# Mutating a minibinder against an archaeal methyltransferase

The target is the putative ribosomal RNA large subunit methyltransferase H from Archaea.

Target sequence: MGRITVHLHGRPKERSMADAMDLYLARLRQRGVRVQAHPAKTSLKAYVEAPPEGSHRVLLDEGGDLLDSLEFAERLRSWTLGSGDVHLMVGPPDGWGDQGGNLPRLSLSRLTMPHELAGVVLLEQVYRATEIHRGTAYHRGGA

Starting binder: GSSRNPSGLTPEELEQDEKDREELRAAFTKVLTDYFKKNGVSDVVIDFYTENLLKQLDKYLEAIKKAQQ

Predicted complex (target, then binder):
């Protein structure tokens, strides 16, 4: 299956957020998930263009398609079974501006939240998605 | 040798997954609580938001278990 990369614009400054992300990554790394934090000074254009051209890029945006955890798990499975790596990009502090064009946009919560918290919430949702996938495989062994 | 169950996960792997879920849930709850308290949100609202986010996983796992019984 393809790899999942979570992109952050800047690093979390709050200790509990940084610690939580480390704990999620310790579990998610063996499930094909990694995080790439970009310097806070990275331009919007450079951030959006950082993933390889032609890869599946998905923007996290409060105005995007609102998904619950099951819907997100199914989308994530579909993207990783398809044609390669998926890149989930957390919105920068000031949002996407005019960047991102036709790229898919998702929302994982109705709450407006700063980009640092959105990163932790995204990792939790990715973790839930991988647990749902493992739970499905876990129960299939009974046949 | 390790025991094998129909799922293909060893008892040790199943136990570790449960411990990981508990640890991550605690860390996630702390992030939400710290963030909302720092921003002046009441404990009632914090509990409501946190519980709603966590309930979705519990409901999905339970539904999967029922569908496979």
């Amino acid at each position: 299956m393809g790899r999942i990369t979570v992109h952050l614009h800047g690093r979390p400054k709050e200790r509990s957020m940084a610690d939580a992300m480390d704990l999620y990554l310790a579990r998610l790394r063996q499930r094909g998930v990694r995080v790439q934090a970009h310097p806070a000074k990275t331009s919007l254009k450079a951030y959006v263009e950082a993933p390889p051209e032609g890869s599946h890029r998905v923007l996290l945006d409060e105005g995007g398609d609102l998904l619950d955890s099951l819907e997100f798990a199914e989308r994530l499975r579909s993207w990783t079974l398809g044609s390669g790596d998926v890149h989930l990009m957390v919105g920068p502090p000031d949002g996407w501006g005019d960047q991102g064009g036709n790229l898919p946009r998702l929302s994982l919560s109705r709450l407006t939240m700063p980009h640092e918290l959105a990163g932790v919430v995204l990792l939790e949702q990715v973790y839930r998605a991988t647990e749902i996938h493992r739970g499905t495989a876990y129960h299939r062994g009974g046949a | 040798g390790s025991s094998r169950n129909p799922s293909g996960l060893t008892p040790e792997e199943l136990e570790q997954d449960e411990k990981d879920r508990e640890e991550l849930r605690a860390a996630f709850t702390k992030v939400l609580t710290d963030y909302f308290k720092k921003n002046g949100v009441s404990d009632v609202v914090i509990d409501f938001y946190t519980e709603n986010l966590l309930k979705q996983l519990d409901k999905y796992l339970e539904a999967i278990k029922k569908a496979q019984q």

All structures and binding effects here are computed predictions, with no experiment behind them.

## Arg25 to Met, Val31 to Ala

In the binder's first helix, Arg25 has no lasting target contact, while Val31 rests against the target's Ser16, Met17 and Val120. How does a mutant with Met25 and Ala31 compare with the start?

It ranks better, and both mutations are kept. The binder shifts, with Ala31 touching only target Met17 and Met25 grazing target Glu124 and Arg128. A smaller residue 31 may let the helix settle, though either mutation could be responsible.

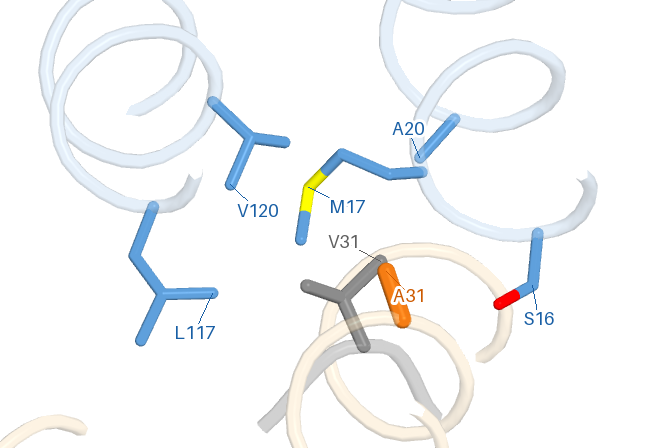
Val31 to Ala, with the old side chain gray, the new one orange, and target residues, including Ser16, Met17 and Val120, blue. In every panel, a dashed line is a polar contact in that particular model; the text counts only contacts that most of the models share.

## Gln56 to Asp

Gln56, in the binder's second helix, brushes the target's Ser69, Leu108, Ser109 and Arg110. Does aspartate change anything?

The ranking hardly moves, so Gln56 stays. Asp56 finds no steady partner, suggesting that those light contacts contribute little.

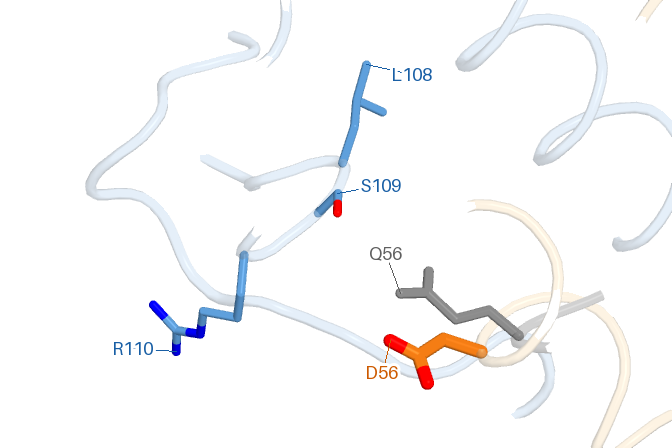
Gln56 to Asp near target Leu108, Ser109 and Arg110.

## Pro6 to Ala

Pro6, in the binder's opening loop, lies against target Tyr138. What happens with alanine?

This mutant ranks about the same and is set aside. Ala6 gives up the contact, which appears dispensable.

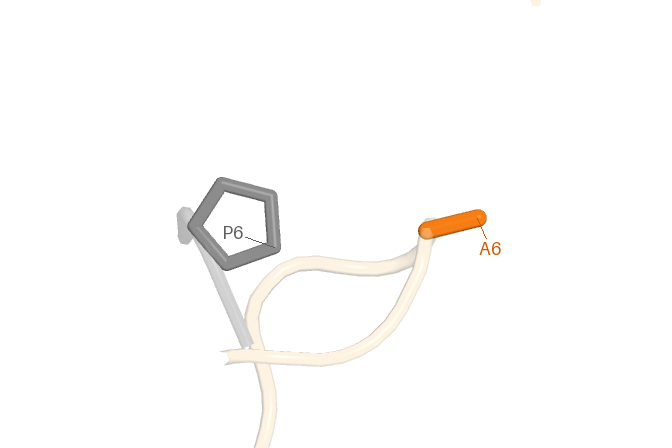
Pro6 to Ala, with the old binder laid onto the new pose.

## Ser7 to Met, Asp20 to Glu, Lys66 to Ser, Gln69 to Leu

Of these binder residues, only first-helix Asp20 engages the target, through a salt bridge to Arg27. How do the four mutations fare?

They leave the ranking essentially level, and none is kept. Glu20 touches target Arg27 without the bridge, Met7 meets target Arg134, and the other two remain unengaged. Small gains and losses may cancel.

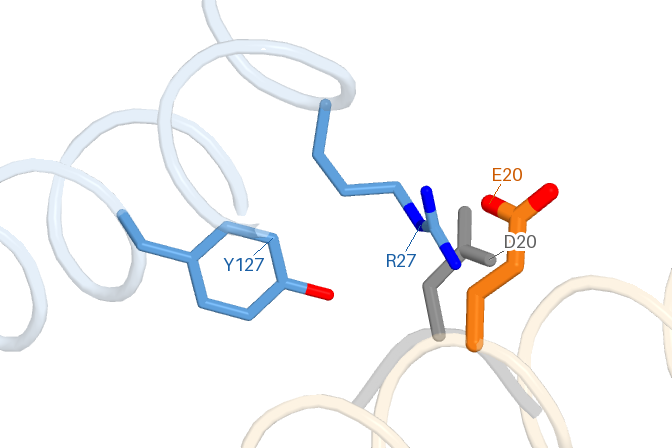
Asp20 to Glu beside target Arg27 and Tyr127.

## Ser7 to Tyr, Leu9 to Tyr, Leu24 to Trp, Gln68 to Leu

The binder's first helix nests Leu24 among the target's Leu23, Tyr24, Arg27 and Tyr127. Ser7 is free, Leu9 grazes target Arg134, and Gln68 meets target Tyr138. What comes of three aromatic rings and a leucine?

The mutant ranks far worse and is dropped. It cannot be placed reliably on the target, so its contacts are unknown. Tryptophan may overcrowd the site that holds leucine, but the other mutations could share the blame.

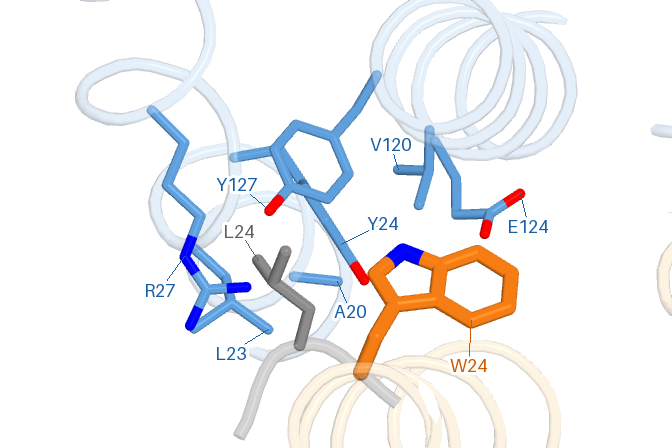
Leu24 to Trp among target residues including Leu23, Tyr24, Arg27 and Tyr127.

## Pro6 to Asn, Asp17 to Glu, Ala31 to Ile, Phe36 to Tyr

Binder Asp17, in the first helix, forms salt bridges with target Arg31 and Arg134. Pro6, Ala31 and Phe36 touch the target's Tyr138, Met17 and Leu117, respectively. Where does changing all four lead?

It leads to a far worse ranking, and the mutations are discarded. In a shifted pose, Glu17 loses the bridge to target Arg31, Asn6 makes only glancing contacts, and Tyr36 hydrogen-bonds to the backbone of target Thr112. Ile31 presses on target Ser16, Met17 and Ala20, and its bulk may displace the helix, although no mutation is isolated.

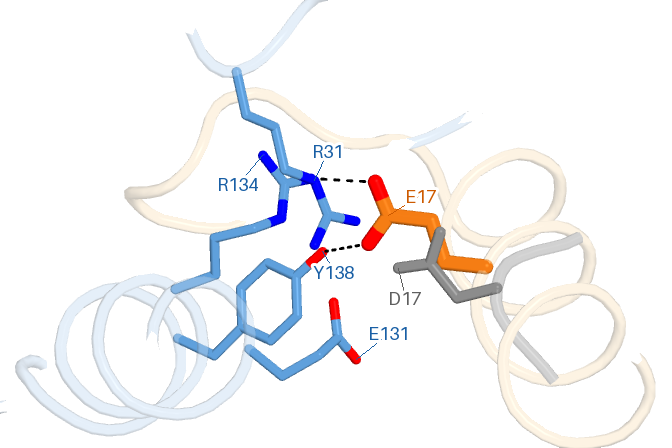
Asp17 to Glu near target Arg31, Glu131, Arg134 and Tyr138.

## Ala31 to Val, Gln68 to Asn

Binder Ala31 touches target Met17, and Gln68, ending the second helix, touches target Tyr138. What if valine returns and glutamine shortens to asparagine?

The pair ranks worse and is not kept. Val31 regains target Ser16 and Val120, while Asn68 loses contact. Earlier mutants lose that Gln68 contact without penalty, so bulk at position 31 is the likelier cause.

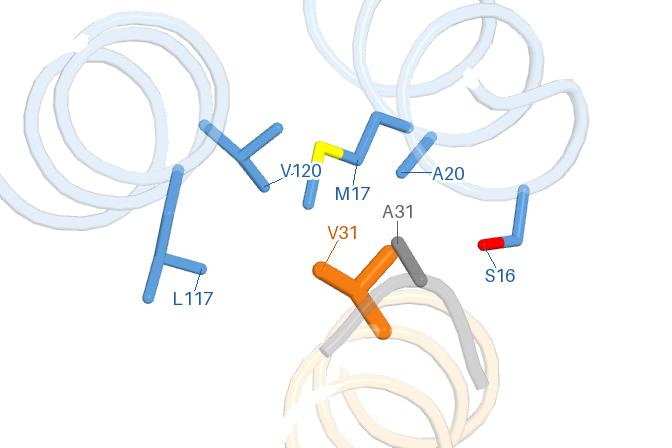
Ala31 to Val facing target residues including Ser16, Met17 and Val120.

## Ala67 to Leu

Ala67, late in the binder's second helix, has no stable partner on the target. Does leucine's longer reach matter?

The ranking is about unchanged, and alanine stays. Leu67 makes no lasting contact either, which probably explains the tie.

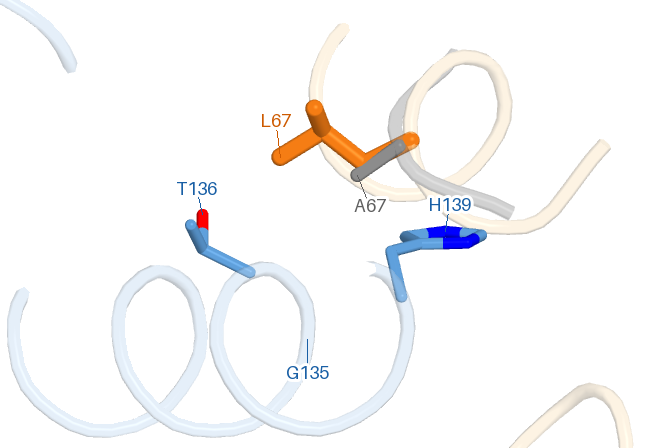
Ala67 to Leu near target Gly135, Thr136 and His139.

## Ser7 to Ala, Thr33 to Val, Leu57 to Tyr, Ala67 to Leu

Leu57, in the binder's second helix, lies against target Arg128 and makes a backbone hydrogen bond to it. Ser7, Thr33 and Ala67 lack steady contacts. How does this combination compare?

It ranks better and becomes the best design so far. Leu67 now sits against target Ile132, Gly135 and Thr136, with a backbone hydrogen bond to His139. Ala7 and Tyr57 only skim the target, and Val33 stays clear. The added nonpolar packing may help, but leucine alone makes no difference, so any benefit from it seems to depend on its companions.

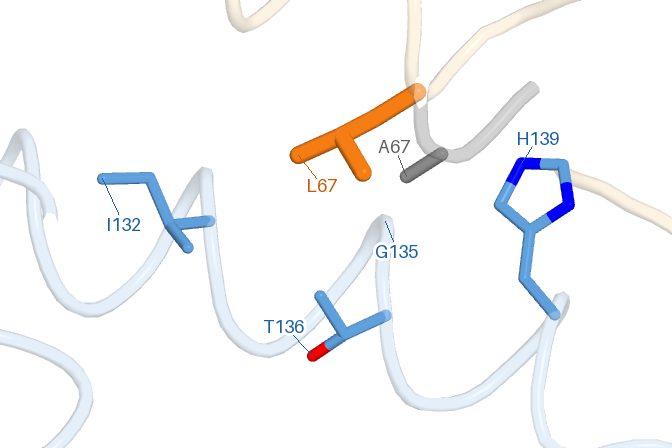
Ala67 to Leu beside target Ile132, Gly135, Thr136 and His139.

## Met25 to Val

Binder Met25 has only faint contact with the target's Tyr24 and Glu124. What does valine do here?

Valine ranks far worse, so methionine stays. Val25 has no steady target contact, but so small a loss hardly explains the result. Its branching close to the backbone, which suits helices poorly, may contribute.

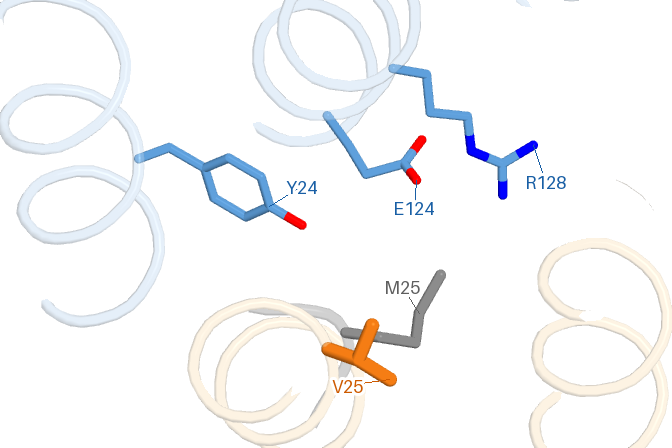
Met25 to Val near target Tyr24, Glu124 and Arg128.

## Gly8 to Leu, Arg21 to Lys, Glu23 to Leu, Gln69 to Ser

On the binder's first helix, Arg21 forms a salt bridge with target Glu131, and Glu23 with target Arg27. Loop residues Gly8 and Gln69 brush target Tyr138 and His139, respectively. What follows from replacing them?

The result ranks far worse and is left behind. The binder shifts and both bridges vanish: Lys21 lies against target Tyr138, and the binder's Leu23 touches only the target's Leu23. Leu8 and Ser69 are unengaged. The lost charge pairs are a plausible cause, though not an isolated one.

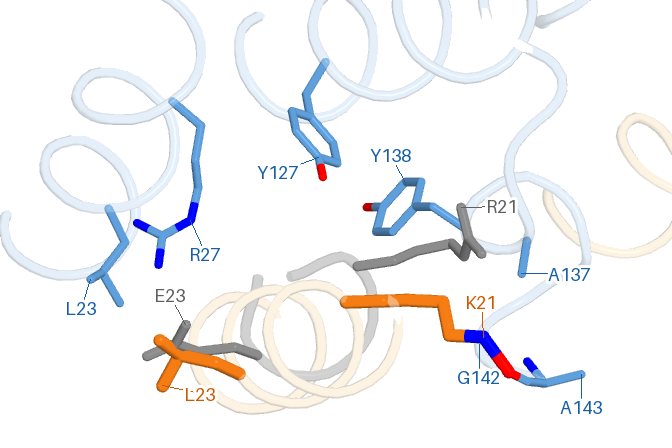
Arg21 to Lys and Glu23 to Leu, with target residues including Leu23, Arg27 and Tyr138.

## Leu24 to Ala, Leu67 to Ala

Binder Leu24 sits among target Leu23, Tyr24, Arg27 and Tyr127, while Leu67 covers target Ile132, Gly135 and Thr136. What is the effect of trimming both to alanine?

The ranking is far worse, and both leucines stay. Of those partners, Ala24 retains only Tyr24 and Ala67 only Gly135. Lost hydrophobic packing is the likely cost, with each position's share unknown.

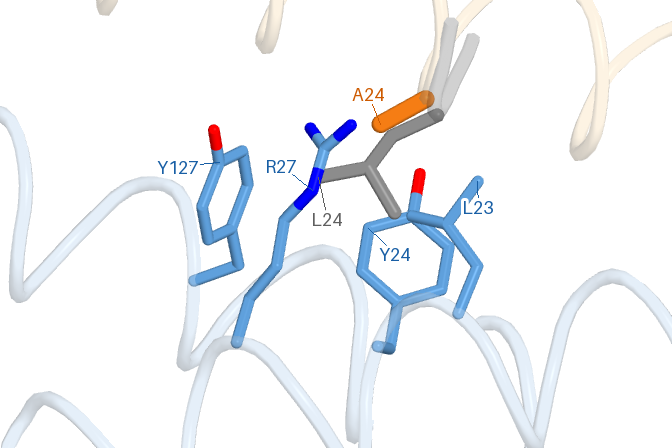
Leu24 to Ala among target Leu23, Tyr24, Arg27 and Tyr127.

## Tyr49 to Ile, Leu54 to Asp

In the binder's second helix, Tyr49 leans on target Leu111, and Leu54 has no regular target contact. How do isoleucine and aspartate fare?

Together they rank far worse and are rejected. The pose changes, with Ile49 out of contact and Asp54 forming a salt bridge to target Arg140. That bridge may not repay the lost ring, or the new charge may disturb the binder's own fold.

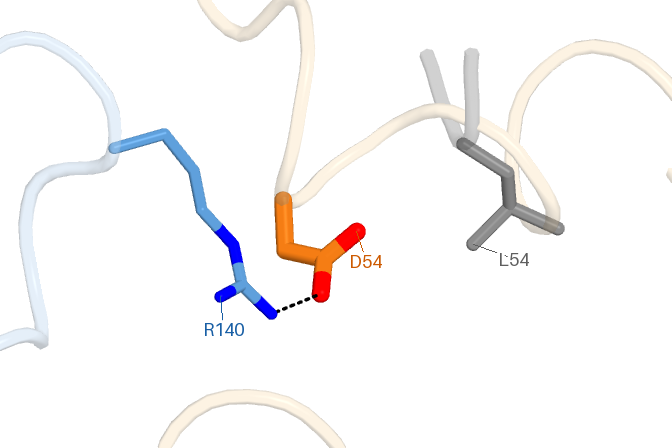
Leu54 to Asp near target Arg140, with the old binder laid onto the new pose.

## Pro6 to Ala, beside Ala7

In the best design so far, Pro6 just skims target Tyr138 and Gly142. Does alanine behave differently in this setting?

Again it ranks about the same, and proline is retained. Ala6 grazes target Tyr138 and His139, apparently trading one minor contact for another.

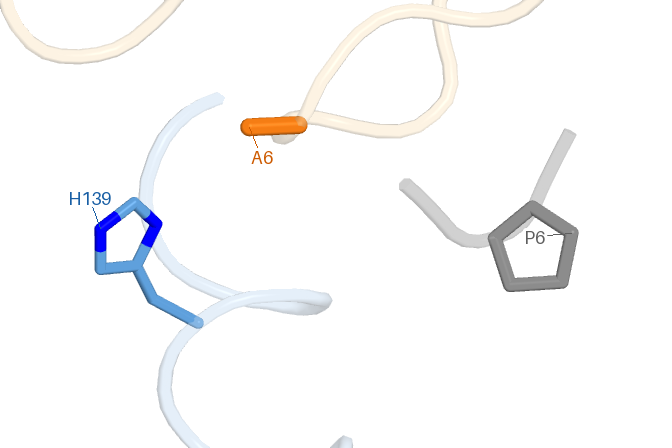
Pro6 to Ala near target His139, with the old binder laid onto the new pose.

## Tyr60 to Gln

Tyr60, on the binder's second helix, rests on target Arg128 and Ile132 and hydrogen-bonds to Glu131. What happens with glutamine?

This single mutation ranks far worse, so tyrosine stays. Gln60 hydrogen-bonds to target Ser69 and still touches Arg128, but both it and binder Leu67 lose target Ile132. The ring probably supplies a broad packing surface that an amide cannot.

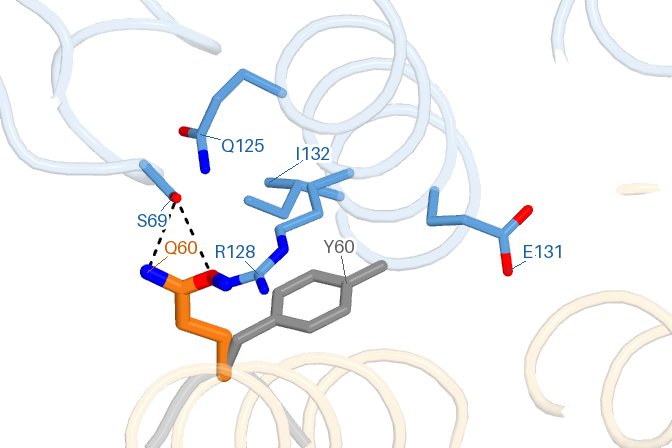
Tyr60 to Gln among target residues including Ser69, Arg128 and Ile132.

## Asn52 to Phe

Asn52, in the binder's second helix, has no steady target contact. What does phenylalanine change?

The mutant ranks better and is carried forward. Phe52 lies against target Arg110 and Leu111. Its ring likely extends the interface by covering the leucine and the arginine's nonpolar stem.

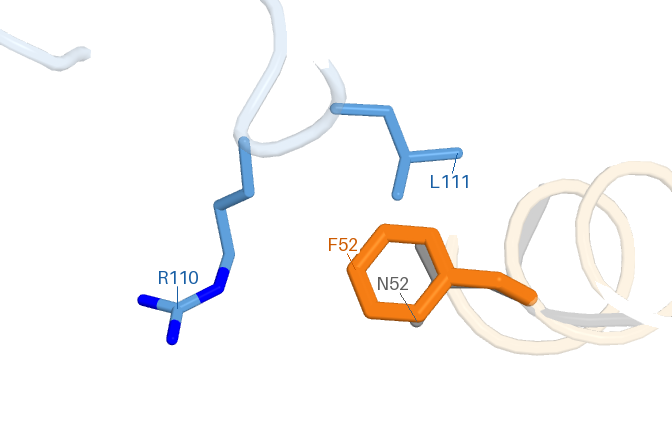
Asn52 to Phe beside target Arg110 and Leu111.

## What this target wants from a binder

The best design overall carries Ser7 to Ala, Arg25 to Met, Val31 to Ala, Thr33 to Val, Asn52 to Phe, Leu57 to Tyr and Ala67 to Leu. It ranks far better than the start, with a confidently predicted interface.

Final binder: GSSRNPAGLTPEELEQDEKDREELMAAFTKALVDYFKKNGVSDVVIDFYTEFLLKQYDKYLEAIKKLQQ

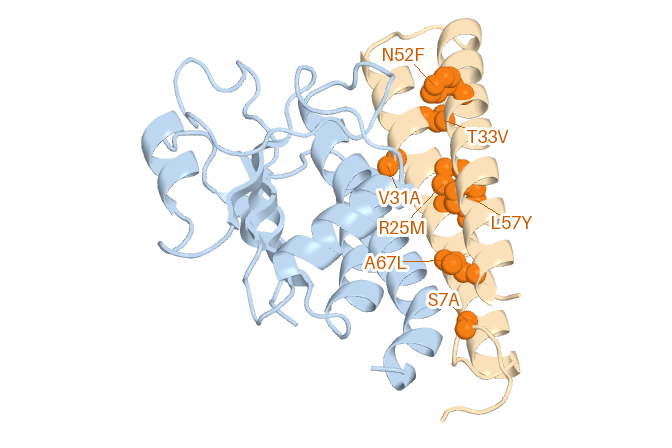
The final complex, with the target pale blue, the binder pale orange, and side chains that differ from the start as orange spheres.

The predictions favor two helices presenting a nonpolar face edged with charges. On the first, Leu24 fills the site around target Tyr24 and Tyr127, Phe28 covers target Val120 and Val121, and Leu32, Tyr35 and Phe36 gather around target Leu117. A small side chain appears preferable at 31, and methionine outranks valine at 25. Acidic residues at 17, 20 and 23 pair with target arginines, while Arg21 and Lys38 pair with target Glu131 and Glu14.

On the second helix, the predictions favor rings at 52 and 60, each supported by a single mutation. Tyr49 against target Leu111 and Leu67 against target Ile132 have support only from combined mutations.

The changes to avoid, by these predictions, are valine at 25 and glutamine at 60. Less certainly, they include bulk at 31, a much larger or smaller residue at 24, breaking the salt bridges at 21 and 23, and removing the ring at 49 while adding a charge at 54.